# Nanobody edits against a YdbC family protein

The target is a YdbC family protein from Rossellomorea marisflavi: MLVKRIVCTVESYQRESFHMAQMVWVALRTVEGFIVQLGGWDTSDASIAYIYSFWENRDRYENFMENMHDEIFGHSNQRATYTTIKVELFEGKASGSAVNERLRECSFIRTSINDCEEQPLINKKSDETLLFSDSTARTLLFTDNEAEGIPPWTIGETVEAFMVTEDWRVHRNDS

The starting nanobody, numbered sequentially along its chain: QVQLVESGGGLVQPGRSLRLSCAASGYTLSGAPMAWYRQAPGKQRELVASIFSGDFTNYADSVKGRFTISRDNGKNTVYLQMNSLKPEDTAVYYCNVIIPNYWGQGTQVTVSS

Modelled complex:
Amino acid sequence: MLVKRIVCTVESYQRESFHMAQMVWVALRTVEGFIVQLGGWDTSDASIAYIYSFWENRDRYENFMENMHDEIFGHSNQRATYTTIKVELFEGKASGSAVNERLRECSFIRTSINDCEEQPLINKKSDETLLFSDSTARTLLFTDNEAEGIPPWTIGETVEAFMVTEDWRVHRNDS
Amino acid sequence: QVQLVESGGGLVQPGRSLRLSCAASGYTLSGAPMAWYRQAPGKQRELVASIFSGDFTNYADSVKGRFTISRDNGKNTVYLQMNSLKPEDTAVYYCNVIIPNYWGQGTQVTVSS
Repeated sequence: MLVKRIVCTVESYQRESFHMAQMVWVALRTVEGFIVQLGGWDTSDASIAYIYSFWENRDRYENFMENMHDEIFGHSNQRATYTTIKVELFEGKASGSAVNERLRECSFIRTSINDCEEQPLINKKSDETLLFSDSTARTLLFTDNEAEGIPPWTIGETVEAFMVTEDWRVHRNDS
Repeated sequence: QVQLVESGGGLVQPGRSLRLSCAASGYTLSGAPMAWYRQAPGKQRELVASIFSGDFTNYADSVKGRFTISRDNGKNTVYLQMNSLKPEDTAVYYCNVIIPNYWGQGTQVTVSS
């Protein structure tokens, strides 16, 4: 499985246009190899938006980027809706069907990126936390729990959190 | 006003073919991502096929190799060629402009064994 992490900085005057642009990505529901996309606003910093996009594998993602991405992006006018963008790719072994079902009803997401090879201590069972790695041995921790307290992996690194914006949630093959 | 009008549905025997058409008025289909969906009685609406610019296509696993989505920009029309039809293909078929998410009224396809 491939995970695309997108982090945007959005000024207050751009917030509505960013939201409207993000709703155009509903077109992903019809793309082969797409699984689910969701995102929202950072719970502590209203200028930060997160988007997480899940793909069956890198080849499916790259085919989409080459052949279909720019059409959707062009319809969205999204370039004008943010001041900065950071895009990062991670890979892991999670089942596409399991992730698609689990992320259908979640409302709160916690993430952390560990820049060292050591895994943070996880306080809950691993089935509540998804693990992905990039080519530089950084680890993305992703959980879809509803607890707003201390996350199960808060030892050592900054924890990011967002409330899922329902209009930004897209599942494969949905109508 | 934007209108999507599906046609070409009907009753056919298993193993036969149908071609569905979706004509648009009040909207230009060239460069717009388009899809076909279907809904069988008592089931949720499901994706059948989609088409993007440059004629890049996507298909549900259940129809791959049997169905072909295409378009004619000169006629402002999208097509679904349905070959080797099976009883499980029986549904109402809907045309969809994906962005900004317009739907047609649907056309009935019945495959009777």

Every structure and binding outcome here is a computational prediction, not a measurement.

## Ser50→Lys and Asn101→Glu

Does this design bind the target more tightly than the reference, here the starting nanobody?

Prediction: No, binding is far weaker. The binder's Ser50 (CDR2) hydrogen-bonds to the side chain and backbone of target Thr30, while Asn101 (CDR3) hydrogen-bonds to target Arg29. The edited design has no reliable pose. Lysine may be too long for serine's place, but either edit could be responsible.

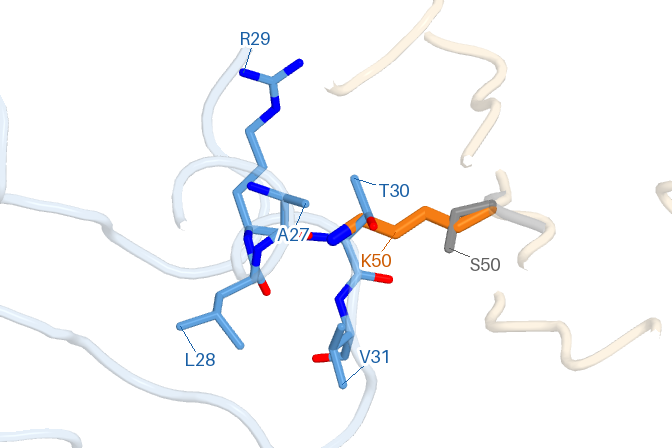
Ser50→Lys near target Arg29, Thr30 and Val31, overlaid on the reference pose, with the old side chain gray, the new one orange and target residues blue. The close-ups each come from a single predicted structure, whose polar contacts are dashed; the text goes by what most predictions agree on, which may be fewer bonds.

## Pro33→Ala and Tyr59→Phe

What happens to binding when the nanobody carries these edits?

Prediction: It probably deteriorates sharply, and no dependable pose emerges. The binder's Pro33 (CDR1) only grazes target Glu71 and His75. Its Tyr59 (CDR2) bonds to target Glu32 through the backbone, which phenylalanine could also do, so the contacts do not explain the loss.

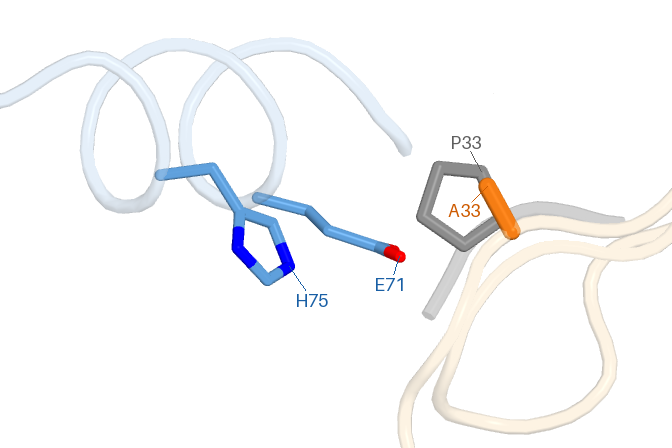
Pro33→Ala beside target Glu71 and His75.

## Ser53→Tyr and Tyr59→Met

How do these edits affect binding strength?

Prediction: It decreases greatly, leaving no trustworthy pose. The binder's Ser53 (CDR2) holds target Glu71 with both backbone and side-chain hydrogen bonds. Tyrosine's hydroxyl sits much farther out and probably cannot reproduce that arrangement, although Met59 may share the blame.

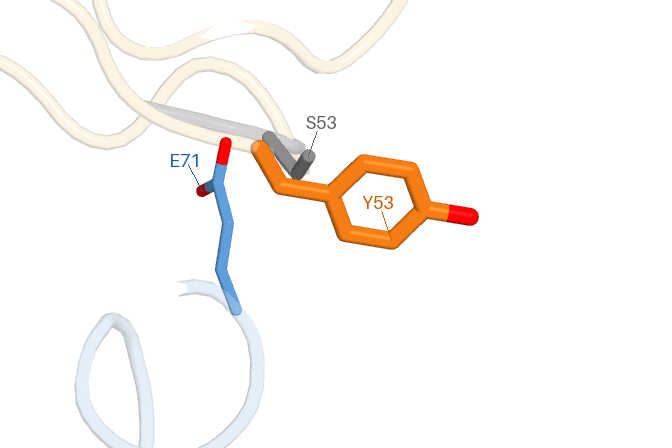
Ser53→Tyr at target Glu71, overlaid on the reference pose.

## Gly31→Asn and Ser50→Thr

Does this pair cost us any binding?

Prediction: Yes, a great deal, and the nanobody cannot be placed with confidence. Its Gly31 (CDR1) makes a backbone hydrogen bond to target His75, and a side chain here might disturb the loop. At binder position 50, threonine keeps a hydroxyl but adds a methyl that could crowd target Thr30. Neither effect is isolated.

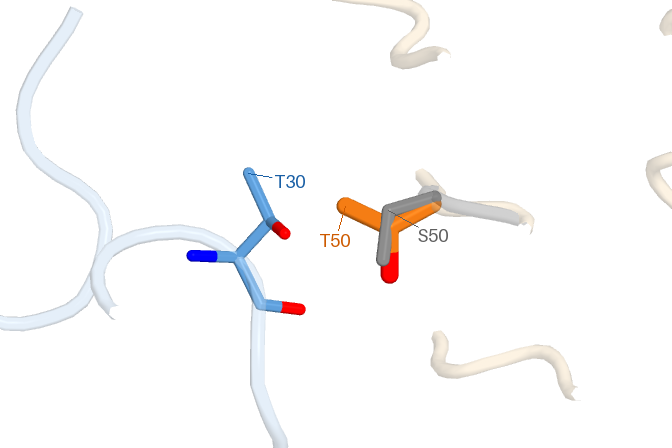
Ser50→Thr at target Thr30, overlaid on the reference pose.

## Ser50→Gln and Phe52→Thr

Before these edits go on an order sheet, do they hurt binding?

Prediction: Yes, binding suffers badly, with no convincing pose. The binder's Phe52 (CDR2) rests against target Val31, Met68, Glu71 and Ile72, a largely hydrophobic patch that small, polar threonine would cover poorly. Glutamine, like lysine and threonine, also outgrows Ser50, suggesting limited room beside target Thr30.

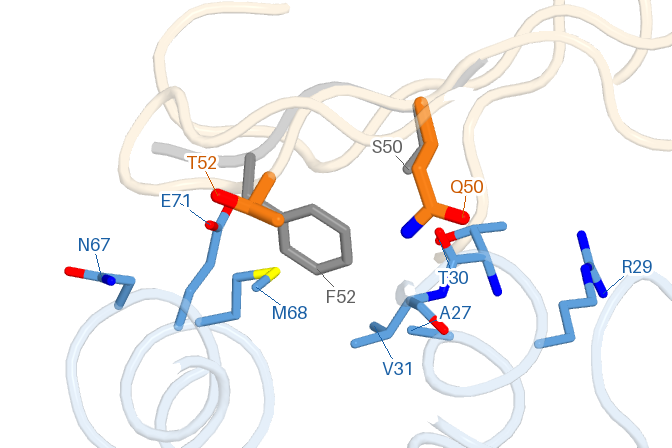
Phe52→Thr and Ser50→Gln near target Thr30, Val31, Met68 and Glu71, overlaid on the reference pose.

## Ala32→Ser and Asn101→Asp

Does this design bind more tightly than the reference?

Prediction: Yes, it does. The binder's Asp101 turns a hydrogen bond with target Arg29 into a salt bridge, adding complementary charge with almost no change in size. Its Ser32 (CDR1) brushes target Glu71, as alanine does, and also His75. The salt bridge is a plausible cause, though Ser32 may contribute. Both edits enter the reference.

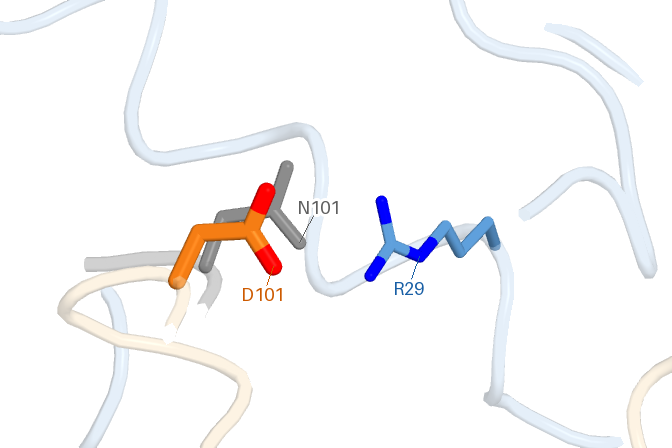
Asn101→Asp beside target Arg29.

## Phe56→Tyr and Asn58→Ser

What happens to binding with these CDR2 edits?

Prediction: It probably deteriorates steeply. The binder's Tyr56 still meets target Asn67, as phenylalanine does. However, Asn58 lies against target Thr30, Val31 and Glu32 and hydrogen-bonds to the Glu32 backbone, whereas the shorter serine hardly reaches this stretch. Binder Leu47 also loses target Asn173, and Ser50 loses its packing and side-chain bond with target Thr30. The pair appears to loosen this whole region.

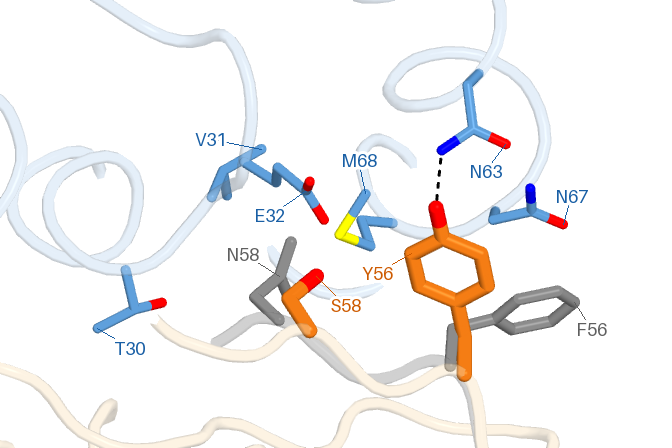
Asn58→Ser and Phe56→Tyr near target Thr30, Val31, Glu32 and Asn67.

## Ile98→Val

What is this edit's impact on binding strength?

Prediction: Binding strength increases. In the binder's CDR3, valine keeps isoleucine's contacts with target Ala27 and Thr30 using one less carbon. Binder Ser50 loses its hydrogen bond to the target Thr30 side chain, so the contacts alone do not explain the gain. A compact branched group may simply fit this helix better. Val98 is carried forward.

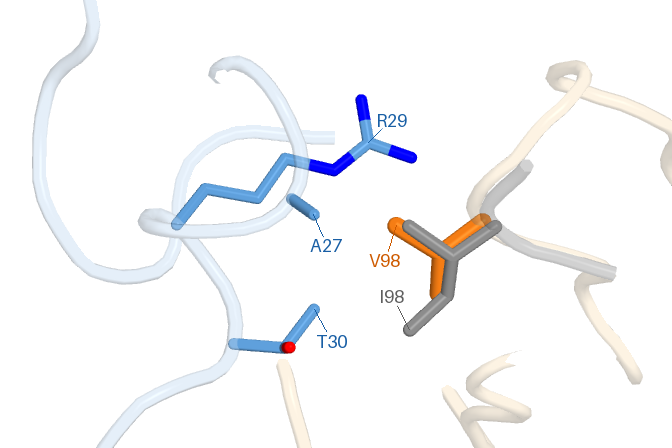
Ile98→Val near target Ala27, Arg29 and Thr30.

## Ile99→Arg

Does this edit cost anything in binding?

Prediction: Yes, much of it is lost, along with any reliable pose. The binder's Ile99 (CDR3) nestles among target Val24, Ala27, Ile72 and His75. This mostly nonpolar site probably cannot accommodate a long, charged side chain.

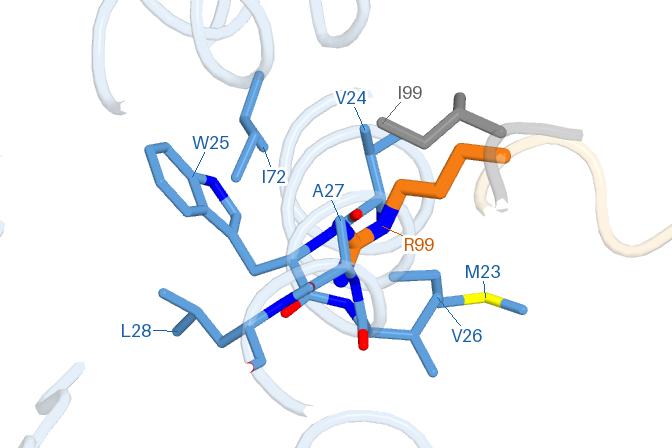
Ile99→Arg near target Val24, Ala27 and Ile72, overlaid on the reference pose.

## Phe52→Val and Val98→Asn

Would ordering this pair mean weaker binding?

Prediction: Yes, far weaker, and the pose is unresolved. Valine at binder position 52 offers less surface to target Val31, Met68 and Ile72, while Asn98 brings a polar amide to the spot where valine meets target Ala27 and Thr30. Either could undermine hydrophobic packing.

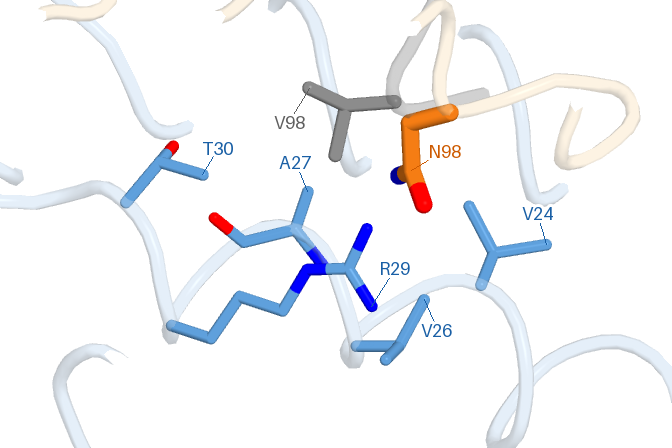
Val98→Asn near target Ala27 and Thr30, overlaid on the reference pose.

## Phe52→Ile and Tyr59→Val

Is this design a tighter binder than the reference?

Prediction: No, it binds much more weakly and finds no credible pose. Isoleucine is hydrophobic but lacks the broad ring that binder Phe52 lays on target Val31, Met68 and Ile72. Binder Tyr59 only skims target Glu32 in this reference, though it might support the nanobody's own structure. The two effects cannot be separated.

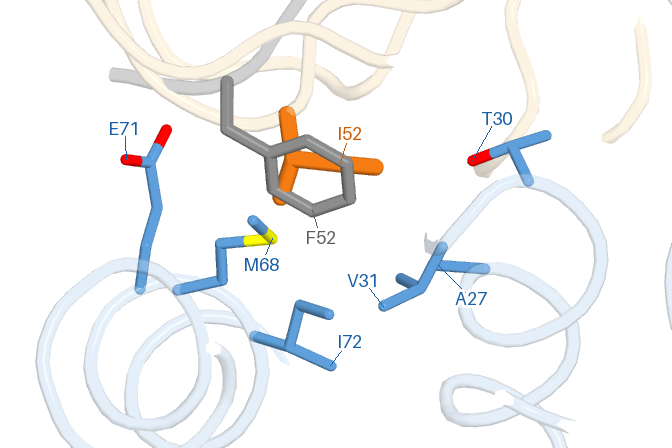
Phe52→Ile among target Val31, Met68, Glu71 and Ile72.

## Ser32→Ala and Phe56→Val

What becomes of binding with these edits?

Prediction: It probably falls a long way. In the current reference, the binder's Ser32 makes a backbone hydrogen bond to target Glu71, which fades to a glancing contact with alanine. Val56 touches target Asn67 and Met68, but binder Asn58 loses its contact with target Val31 and its bond to the Glu32 backbone. Either loss could matter.

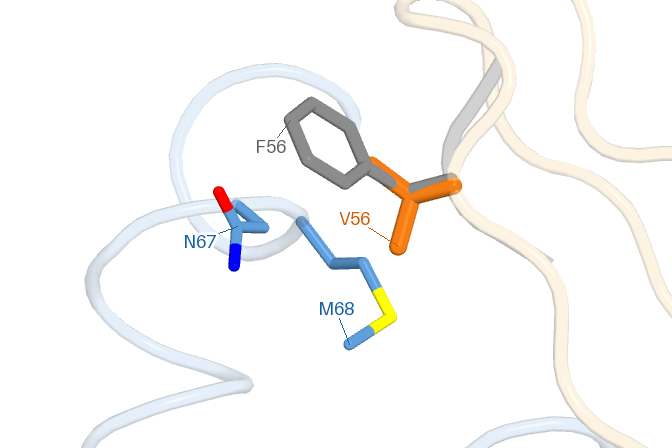
Phe56→Val beside target Asn67 and Met68.

## Phe56→Arg

How does this edit change binding strength?

Prediction: It decreases greatly. The binder's Arg56 still contacts target Asn67, yet Asn58 again loses target Val31 and the Glu32 backbone bond. With this edit standing alone, the result suggests that Phe56 helps seat the neighbouring part of CDR2.

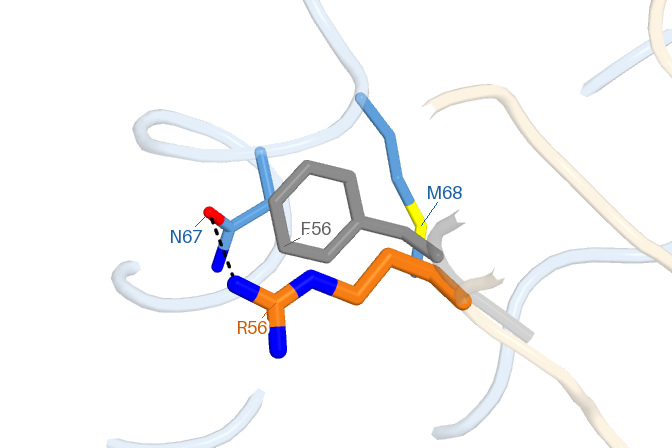
Phe56→Arg beside target Asn67 and Met68.

## Asn96→Asp and Val98→Leu

Do these CDR3 edits cost us binding?

Prediction: Yes, the loss is large. The binder's Asp96 replaces a hydrogen bond to target Arg29 with a salt bridge, Leu98 keeps contact with target Ala27 and Thr30, and Ser50 regains its bond to the Thr30 side chain. These contacts do not account for the outcome. A second acid near binder Asp101 may be unfavorable, or leucine may fit poorly.

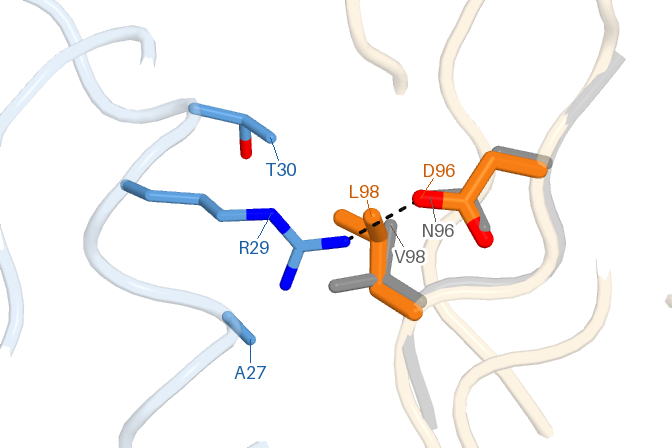
Val98→Leu and Asn96→Asp near target Ala27, Arg29 and Thr30.

## Pro33→Ile and Asp55→Gly

Before this pair is ordered, does it hurt binding?

Prediction: No, it helps. The binder's Ile33 leans on target Glu71, as proline does in this reference. Binder position 55 (CDR2) has no persistent target contact with either residue, and Ile99 loses touch with target Ile72. The contacts leave the gain unexplained, though glycine might ease the loop's turn or remove charge repulsion. Both edits are kept.

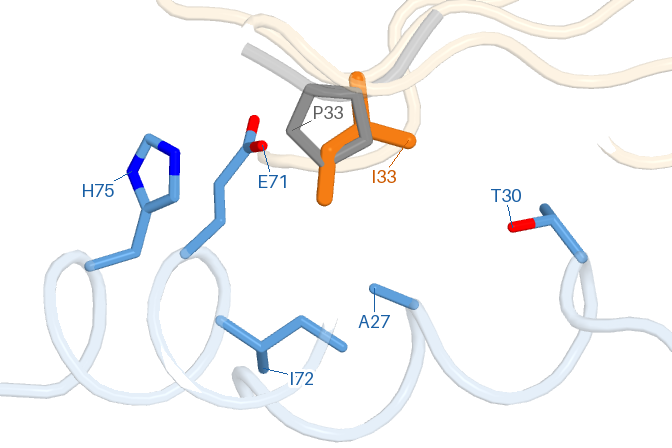
Pro33→Ile near target Ala27, Thr30, Glu71, Ile72 and His75.

## The resulting nanobody

The best design carries Ala32→Ser, Pro33→Ile, Asp55→Gly, Ile98→Val and Asn101→Asp. It has a confidently modelled interface and is predicted to bind far better than the start.

Its sequence is: QVQLVESGGGLVQPGRSLRLSCAASGYTLSGSIMAWYRQAPGKQRELVASIFSGGFTNYADSVKGRFTISRDNGKNTVYLQMNSLKPEDTAVYYCNVVIPDYWGQGTQVTVSS

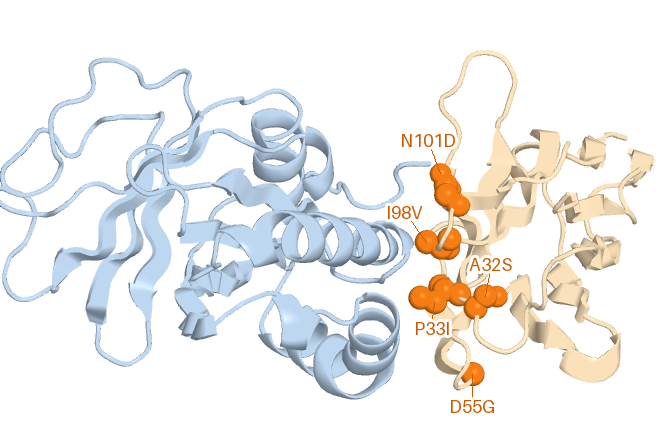
The whole final complex, with the target pale blue, the binder pale orange and side chains that differ from the start as orange spheres.

## What does this target want from a binder?

The predictions favor hydrophobic side chains on the target's helices: Phe52 over target Val31, Met68 and Ile72, compact Val98 against target Ala27 and Thr30, and Ile99 against target Val24 and Ala27. Phe56 lies on target Asn67 and Met68 and appears to steady binder Asn58.

Around these, they favor closely fitted polar contacts. The binder's Asp101, Asn96 and Tyr37 engage target Arg29. Small residues suit binder positions 31, 50 and 53, where glycine and two serines bond to target His75, Thr30 and Glu71, respectively. Binder Asn58, Tyr59 and Lys64 hold target Glu32, and the unedited framework residues Tyr37, Arg45, Leu47 and Trp103 meet the target's Asn173 to Ser175. Ser32, Ile33 and Gly55 are worth keeping in the binder, though each arrives with another edit.

The clearest things to avoid are arginine at binder positions 56 and 99. Designs that enlarge Ser50, shrink Phe52 or replace Tyr59 also fare poorly in the predictions, always as paired edits. An extra salt bridge or hydrogen bond does not by itself ensure better predicted binding.